Client: The target is a protein-tyrosine-phosphatase from Silvanigrellaceae, and the site poses a mixed chemical problem. It is built mostly from loops, with nonpolar and aromatic side chains lying among acids and bases, so a binder has to cover greasy surface without stranding the charges beside it.

The target sequence is: MEKINSILVVCLGNICRSPYAEYKLKELLKNKNQQNINVSSAGIYAMVGEKAHELSIQVGQERGLNLNAHIARQLNNKLIFENDLILVMDTAQKNRIEENYAAAKGKVRCLGEFRNQSVQDPYGKPYSAYEEMAHLVDDCLNDWVNEILV

The starting minibinder, of 94 residues, is: SKFTEKQKRRMRREAKGYINQVDDARRDGENVSEAIEDVRDKILSGKFTEDEKKVLLVTVEKMKELKDKLSPESFALELFVGVMKALDEAIAAN

Backbone model:
């Protein structure tokens, strides 16, 4: 894979899945001495200005991550342009982003593509759904770190 | 708008919950129209001002409009985007 300098993680609201994935990816890259790679997140239709969901904060904390600084923000052309890789939760999100943002073509990949899995939205579900989300995201991000750093 | 930032934030969080409730019913093979009416009942019996109820009920009308137009593969995404946009427009109009 060509050198990736900036990664954008995207979900729908930017309060559950992509905030967790952003912080986890930052941790994995830091552990590999790759903090020069910028990581951020946004939402397709973001709950702009909201903190990460309290259960995402909780599952992150139990896994050594601190999501308290996250503020949800709206995906736009500037964010698409500024990032080399855009990681999304499923193919529906990929297709919509590629249709709505011409600059996104060739940059958008599904987070779970190496496992043929989609990352489901845990919002409104019990904490166990957040644990399942975090477990899958961790595995998928390990795949991506290996892919990016080869 | 006549709503505080706290009221807007609460209404958006409620709407996201309604969207997921309806999508859960669809994925579980349950009656989607019945799930939408359950959301209507939740709004009407909830602790909201009359102005908040008027705006939140826009989400129910949008769900009714969309439920039969969306493909299974993109249902959650398109329901979310359509309903949240309708809510935000209703908030801005008031």
């Amino acid at each position: 894979m060509e050198k990736i300098n900036s990664i954008l993680v995207v979900c729908l609201g930017n309060i559950c899945r992509s905030p967790y994935a952003e912080y986890k990816l930052k941790e994995l890259l830091k552990n590999k001495n790759q903090q020069n790679i910028n990581v951020s997140s946004a939402g397709i239709y973001a709950m702009v200005g909201e903190k990460a969901h309290e259960l995402s904060i909780q599952v992150g904390q139990e896994r050594g991550l601190n999501l308290n600084a996250h503020i949800a923000r709206q995906l736009n052309n500037k964010l698409i342009f500024e990032n080399d890789l855009i990681l999304v939760m499923d193919t529906a999100q990929k297709n919509r982003i590629e249709e709505n943002y011409a600059a996104a073509k060739g940059k958008v990949r599904c987070l779970g593509e190496f496992r043929n899995q989609s990352v489901q939205d845990p919002y409104g579900k019990p904490y166990s759904a957040y644990e399942e989300m975090a477990h899958l995201v961790d595995d998928c991000l390990n795949d991506w770190v290996n892919e990016i750093l080869v | 708008s006549k709503f505080t930032e706290k009221q807007k934030r609460r209404m958006r969080r409620e709407a996201k919950g309604y969207i997921n409730q309806v999508d859960d019913a669809r994925r579980d093979g349950e009656n989607v129209s019945e799930a939408i009416e359950d959301v209507r009942d939740k709004i009407l019996s909830g602790k909201f001002t009359e102005d908040e109820k008027k705006v939140l009920l826009v989400t129910v009308e949008k769900m009714k409009e969309l439920k039969d137009k969306l493909s299974p593969e993109s249902f959650a995404l398109e329901l979310f985007v359509g309903v949240m946009k309708a809510l935000d427009e209703a908030i801005a109009a008031n």

Consultant: That binder meets the site with helices 1 and 4. Every structure and binding outcome here is computed, and none comes from measurement. Each variant is compared with the incumbent, meaning the best design so far.

Client: Start with T4S. The binder's T4 sits in a loop and makes no lasting contact with the target.

Consultant: Predicted binding is essentially unchanged, so T4 stays. Serine makes no lasting contact either, although the binder's R27 gains a hydrogen bond to the target's Q120. Losing a methyl group away from the interface probably matters little.

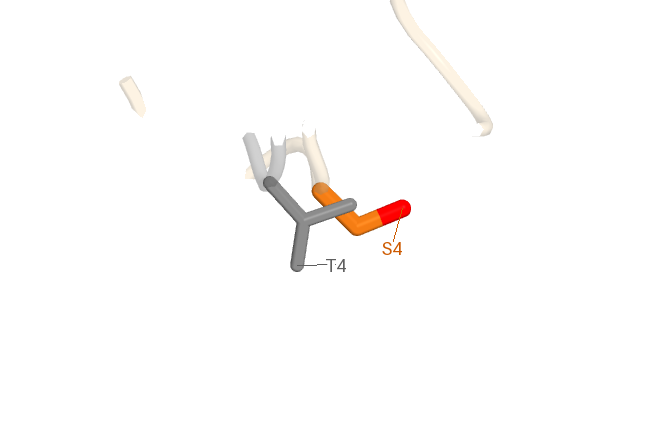
The T4S site, with no target residue near enough to draw; close-ups show the old side chain in gray, the new one in orange and target residues in blue. Each close-up shows one of several predicted models, with close polar atoms joined by dashes; the discussion ignores those that don't recur across predictions.

Client: What about M84D? M84, on helix 4, rests against the target's Y45.

Consultant: The calculation strongly disfavors it, and the variant has no reliable bound arrangement. Methionine offers a flexible, nonpolar surface to the tyrosine ring. Aspartate is short and charged, and would likely pay to shed its water there with little in return.

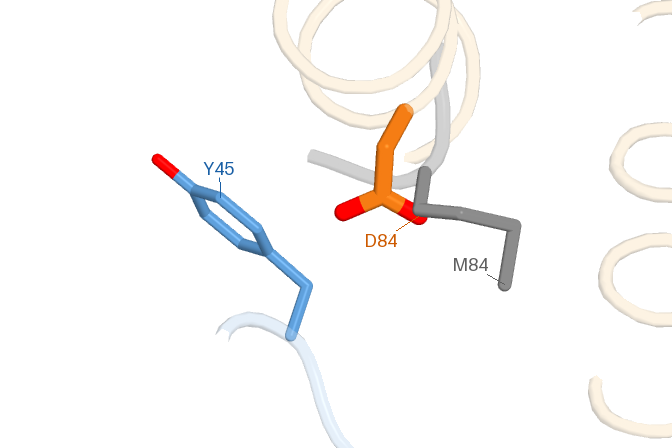
M84D beside the target's Y45.

Client: F80, on the same helix, lies against the target's L12 and Y45. How does F80N fare?

Consultant: Predicted binding is far weaker. The binder cannot be placed with confidence, so there are no new contacts to read. My inference is that a small polar amide cannot replace a broad ring bridging leucine and tyrosine.

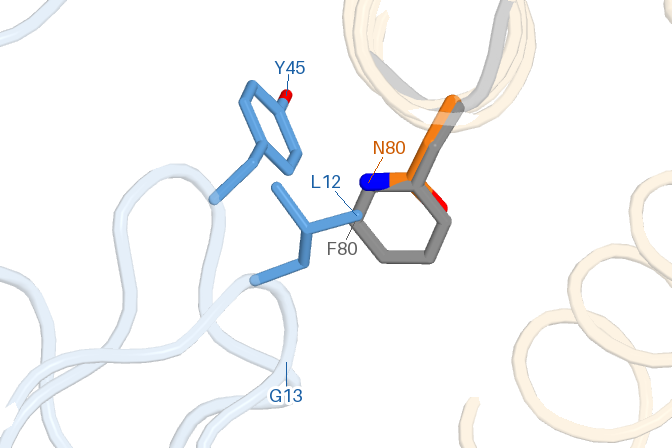
F80N superimposed on the earlier design's pose, with the target's L12, G13 and Y45.

Client: And L77R? That helix 4 leucine nestles among the target's L12, A92, Q93 and R96.

Consultant: By the model, this variant is much less likely to bind, and no trustworthy pose emerges. Arginine would bring a long, positive side chain into a confined spot beside the target's R96, so crowding and repulsion are both plausible.

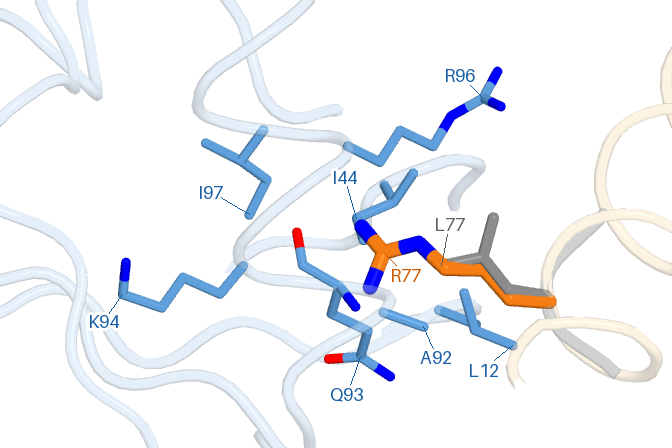
L77R overlaid on the earlier design's pose, among target residues including L12, A92, Q93 and R96.

Client: K85 is another helix 4 residue touching the target's Y45. What does K85V do?

Consultant: Predicted affinity holds about level, and the starting design remains the incumbent. Valine still touches Y45. The target's M47 trades contact with the binder's R13 for R12, while the binder's R27 leaves the target's K125 and hydrogen-bonds to Q120. Lysine's charge seems dispensable here, perhaps because its carbon chain supplies the contact.

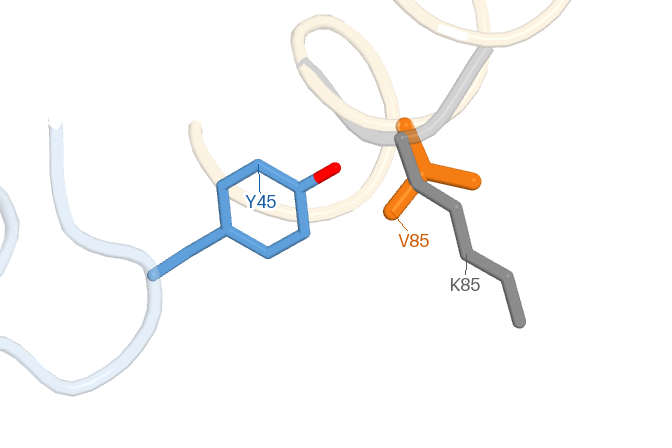
K85V next to the target's Y45.

Client: S33E changes a helix 2 residue that has no persistent contact with the target.

Consultant: It is predicted to bind better, so E33 is carried forward in a new incumbent. The glutamate has no persistent target contact either, and the only difference at the interface is that the binder's R13 stops touching the target's M47. The contacts do not explain the gain. Glutamate generally suits a helix better than serine, but that is only a possible reason.

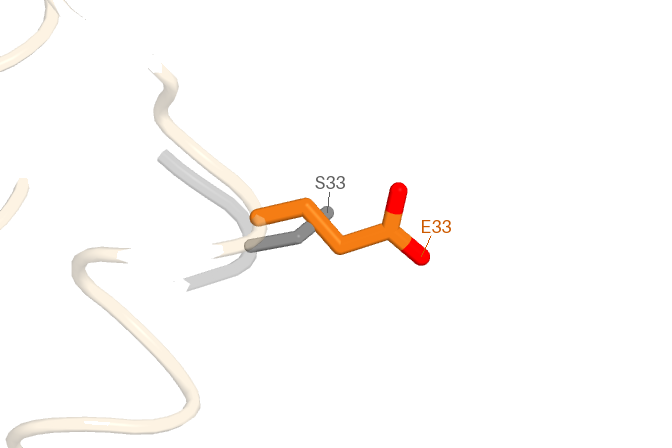
The S33E site, with no target residue close enough to show.

Client: How about D88F? On helix 4, D88 forms a hydrogen bond with the target's Y45.

Consultant: Predicted affinity decreases sharply. Phenylalanine leans on Y45 but cannot keep the hydrogen bond. Elsewhere, the binder's R12 gains a salt bridge to the target's E50, and its K16 loses contact with the target's I15. This suggests that Y45 needs a polar partner as well as nonpolar cover.

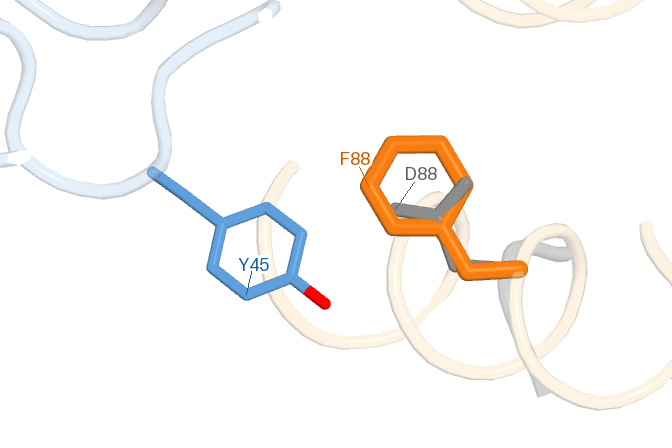
D88F with the target's Y45.

Client: Take F80L, at the ring that spans the target's L12 and Y45.

Consultant: That variant is predicted to bind much worse. Leucine keeps L12 but loses Y45, and the binder's N20 drops its hydrogen bond to the target's D121. Taken with F80N, this implies that being nonpolar is insufficient, and that the ring's reach and shape matter.

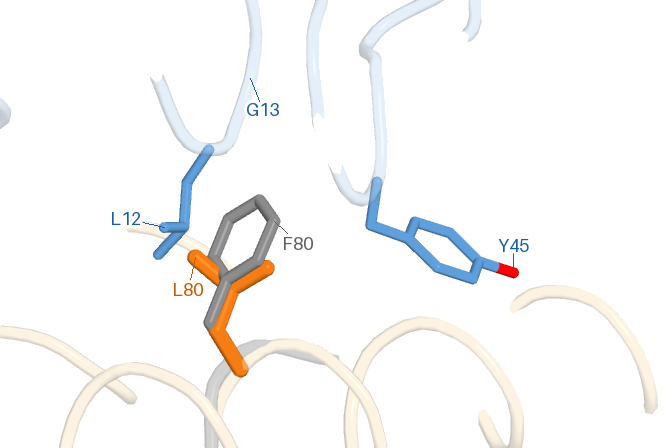
F80L near the target's L12, G13 and Y45.

Client: On helix 1, R12 only grazes the target's M47 and E50. What happens with R12F?

Consultant: It is heavily disfavored by the calculation. Phenylalanine just brushes M47. Other contacts actually appear: the binder's R9 forms a salt bridge with E50, and its R13 and L77 touch the target's M47 and I44, respectively. These changes do not account for the loss. Possibly a positive charge near E50 helps, or an exposed aromatic ring is costly.

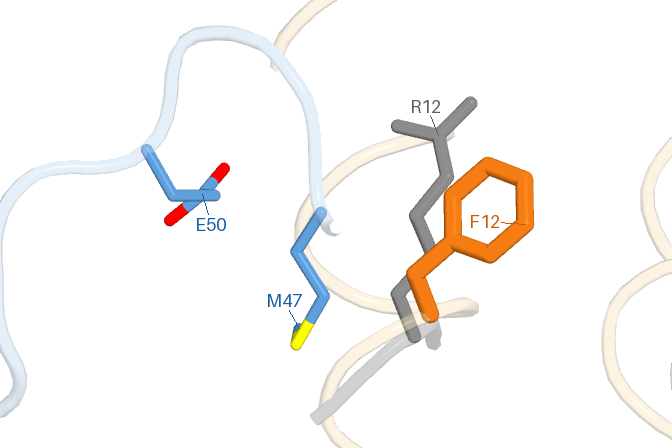
R12F alongside the target's M47 and E50.

Client: What of L77V, where leucine contacts the target's L12, A92, Q93 and R96?

Consultant: Predicted binding is stronger, and V77 joins E33 in the incumbent. Valine keeps the same partners, so the contacts alone give no reason. A more compact nonpolar side chain may fit this space with less strain, which would also agree with the result for arginine.

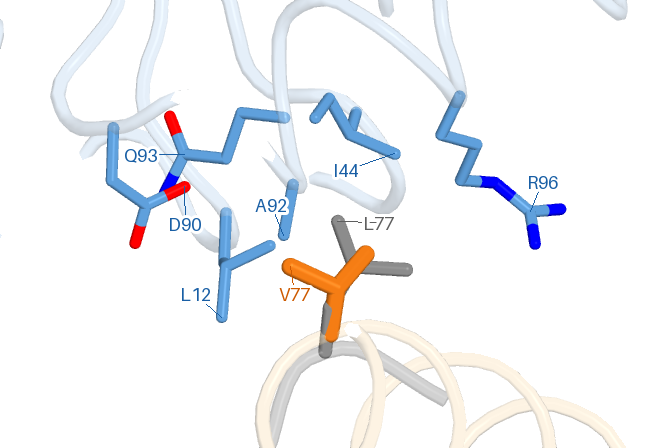
L77V amid target residues including L12, A92, Q93 and R96.

Client: One turn along helix 4, V81 sits against the target's Y45 and R96. How does V81F compare?

Consultant: The model makes it far less likely to bind. The ring retains those partners and reaches the target's I44, but the binder's V77 loses the target's Q93. The extra bulk probably disturbs how the helix seats.

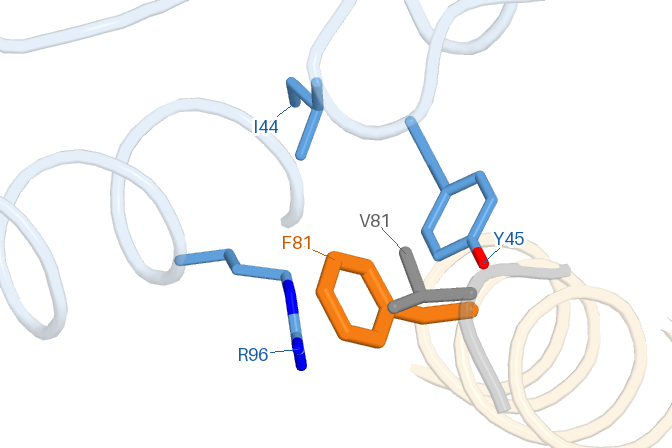
V81F with the target's I44, Y45 and R96.

Client: N20, on helix 1, hydrogen-bonds to the target's D121 and the backbone of Y123. What about N20L?

Consultant: Predicted affinity decreases. Leucine touches both residues but bonds to neither, while the binder's M84 picks up the target's M47. Since leucine is close to asparagine in size, the likely cost is covering polar groups without giving them a partner.

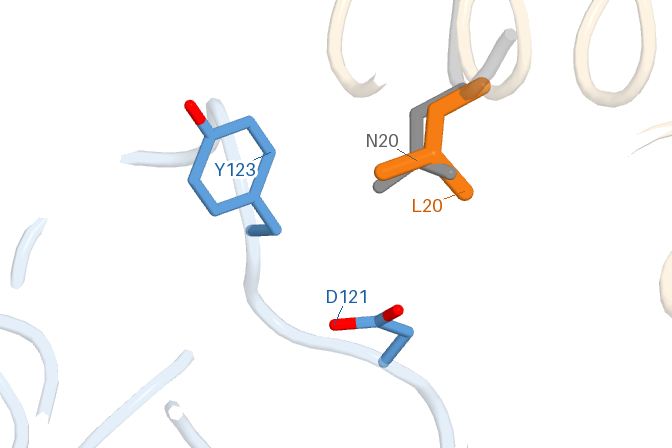
N20L beside the target's D121 and Y123.

Client: And V81I, at the valine next to the target's Y45 and R96?

Consultant: The calculation has no clear preference, so V81 is kept. Isoleucine adds contact with the target's I44, as phenylalanine does, but leaves the binder's V77 contacts intact. There appears to be room for an extra carbon, though reaching I44 brings no evident benefit.

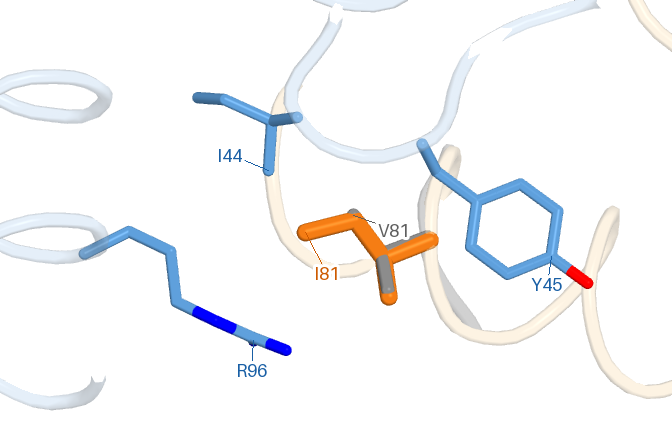
V81I near the target's I44, Y45 and R96.

Client: E78 on helix 4 lies against the target's R96 and forms a salt bridge with it. What does E78Y give?

Consultant: Much weaker predicted binding, with no dependable placement on the target. Tyrosine can stack against arginine in principle, but it lacks the negative charge. The salt bridge may well help position this part of the helix, although added bulk could also be at fault.

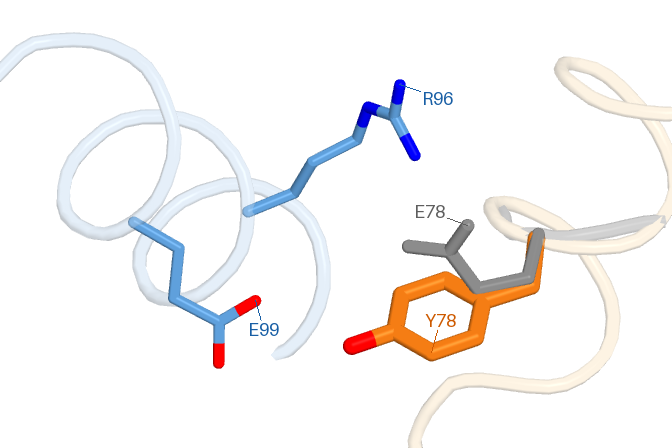
E78Y laid over the earlier design's pose, with the target's R96 and E99.

Client: Consider V77A. The incumbent's valine touches the target's L12, A92, Q93 and R96.

Consultant: There is a large decrease in predicted affinity, and the bound pose becomes uncertain. Alanine probably leaves the space underfilled. The variants at this position point to a narrow size preference, with valine ahead of both the larger leucine and the smaller alanine.

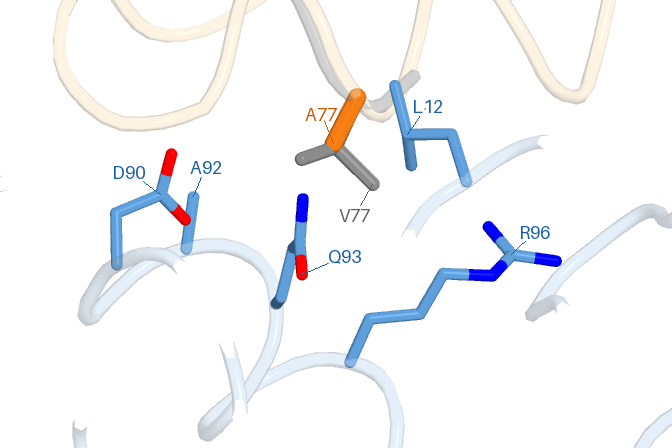
V77A superimposed on the earlier design's pose, with target residues including L12, A92, Q93 and R96.

Client: How does F80L behave with V77 present? F80 still contacts the target's L12 and Y45.

Consultant: It is predicted to bind worse than the incumbent. Leucine again holds only L12, and now the binder's V77 loses the target's Q93 and R96. Seeing Y45 lost in both backgrounds strengthens the inference that the ring is needed to span this patch.

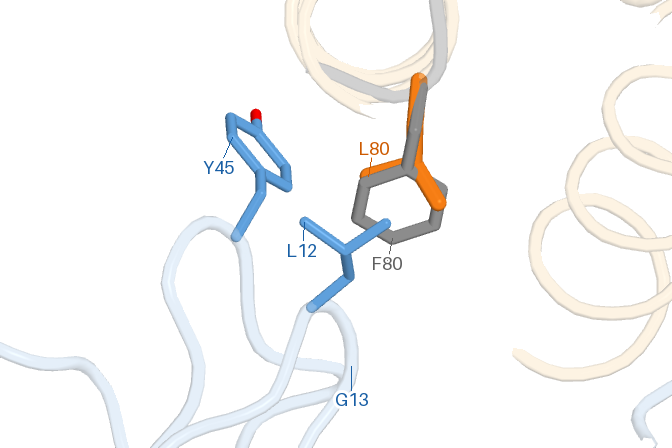
F80L in the V77 background, with the target's L12, G13 and Y45.

Client: K16 on helix 1 lies along the target's I15 and Y123 and makes a salt bridge to D121. What about K16Y?

Consultant: This mutation is favored by the calculation, and the incumbent takes on Y16. Tyrosine keeps I15 and Y123, adds packing against the target's M47 and D121, and replaces the salt bridge with a hydrogen bond to D121. The binder's R12 and M84 also come against M47. The ring likely covers more nonpolar surface while its hydroxyl still gives the aspartate a partner.

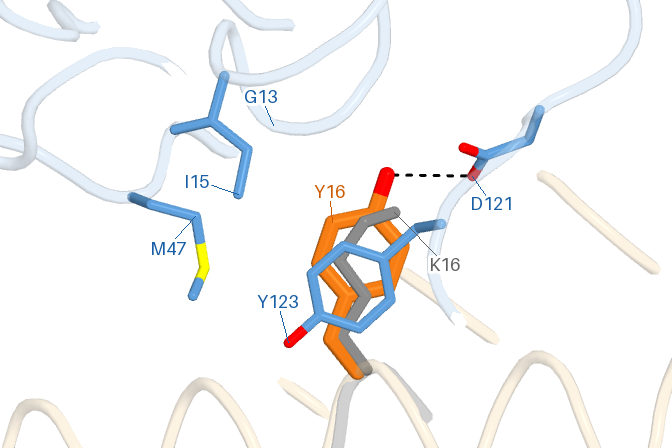
K16Y among the target's G13, I15, M47, D121 and Y123.

Client: Which design comes out best overall?

Consultant: The one carrying K16Y, S33E and L77V. Its predicted binding is far stronger than that of the starting design, and its interface is modelled with confidence.

Its sequence is: SKFTEKQKRRMRREAYGYINQVDDARRDGENVEEAIEDVRDKILSGKFTEDEKKVLLVTVEKMKELKDKLSPESFAVELFVGVMKALDEAIAAN

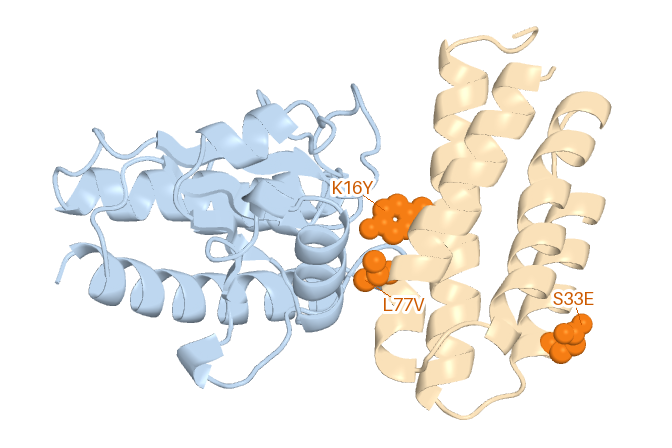
The whole final complex, with the target in pale blue, the binder in pale orange and the side chains changed by K16Y, S33E and L77V as orange spheres.

Client: So what does this target want from a binder?

Consultant: On helix 4, the predictions favor closely fitted nonpolar side chains flanked by polar partners. That means valine at 77, phenylalanine at 80 to bridge the target's L12 and Y45, valine or isoleucine at 81, and methionine at 84. At the edges, the binder's E78 pairs with the target's R96 and its D88 hydrogen-bonds to Y45. Position 85 accepts lysine or valine.

On helix 1, they favor tyrosine at 16 and asparagine at 20, both hydrogen-bonding to the target's D121, and arginine over phenylalanine at 12. The modelled interface also has salt bridges from the binder's R13 to the target's E50 and E54, and from its D24 to the target's K125, though no variant tests them. Away from the interface, glutamate is preferred at 33 for reasons that remain unclear.

The predictions argue against putting charged or polar groups in the nonpolar patch, shrinking 77 to alanine or 80 to leucine, and enlarging 81 to phenylalanine. They also discourage trading the polar interactions at 20, 78 and 88 for greasy surface. Added packing is favored at 16, where the target's polar group keeps a partner.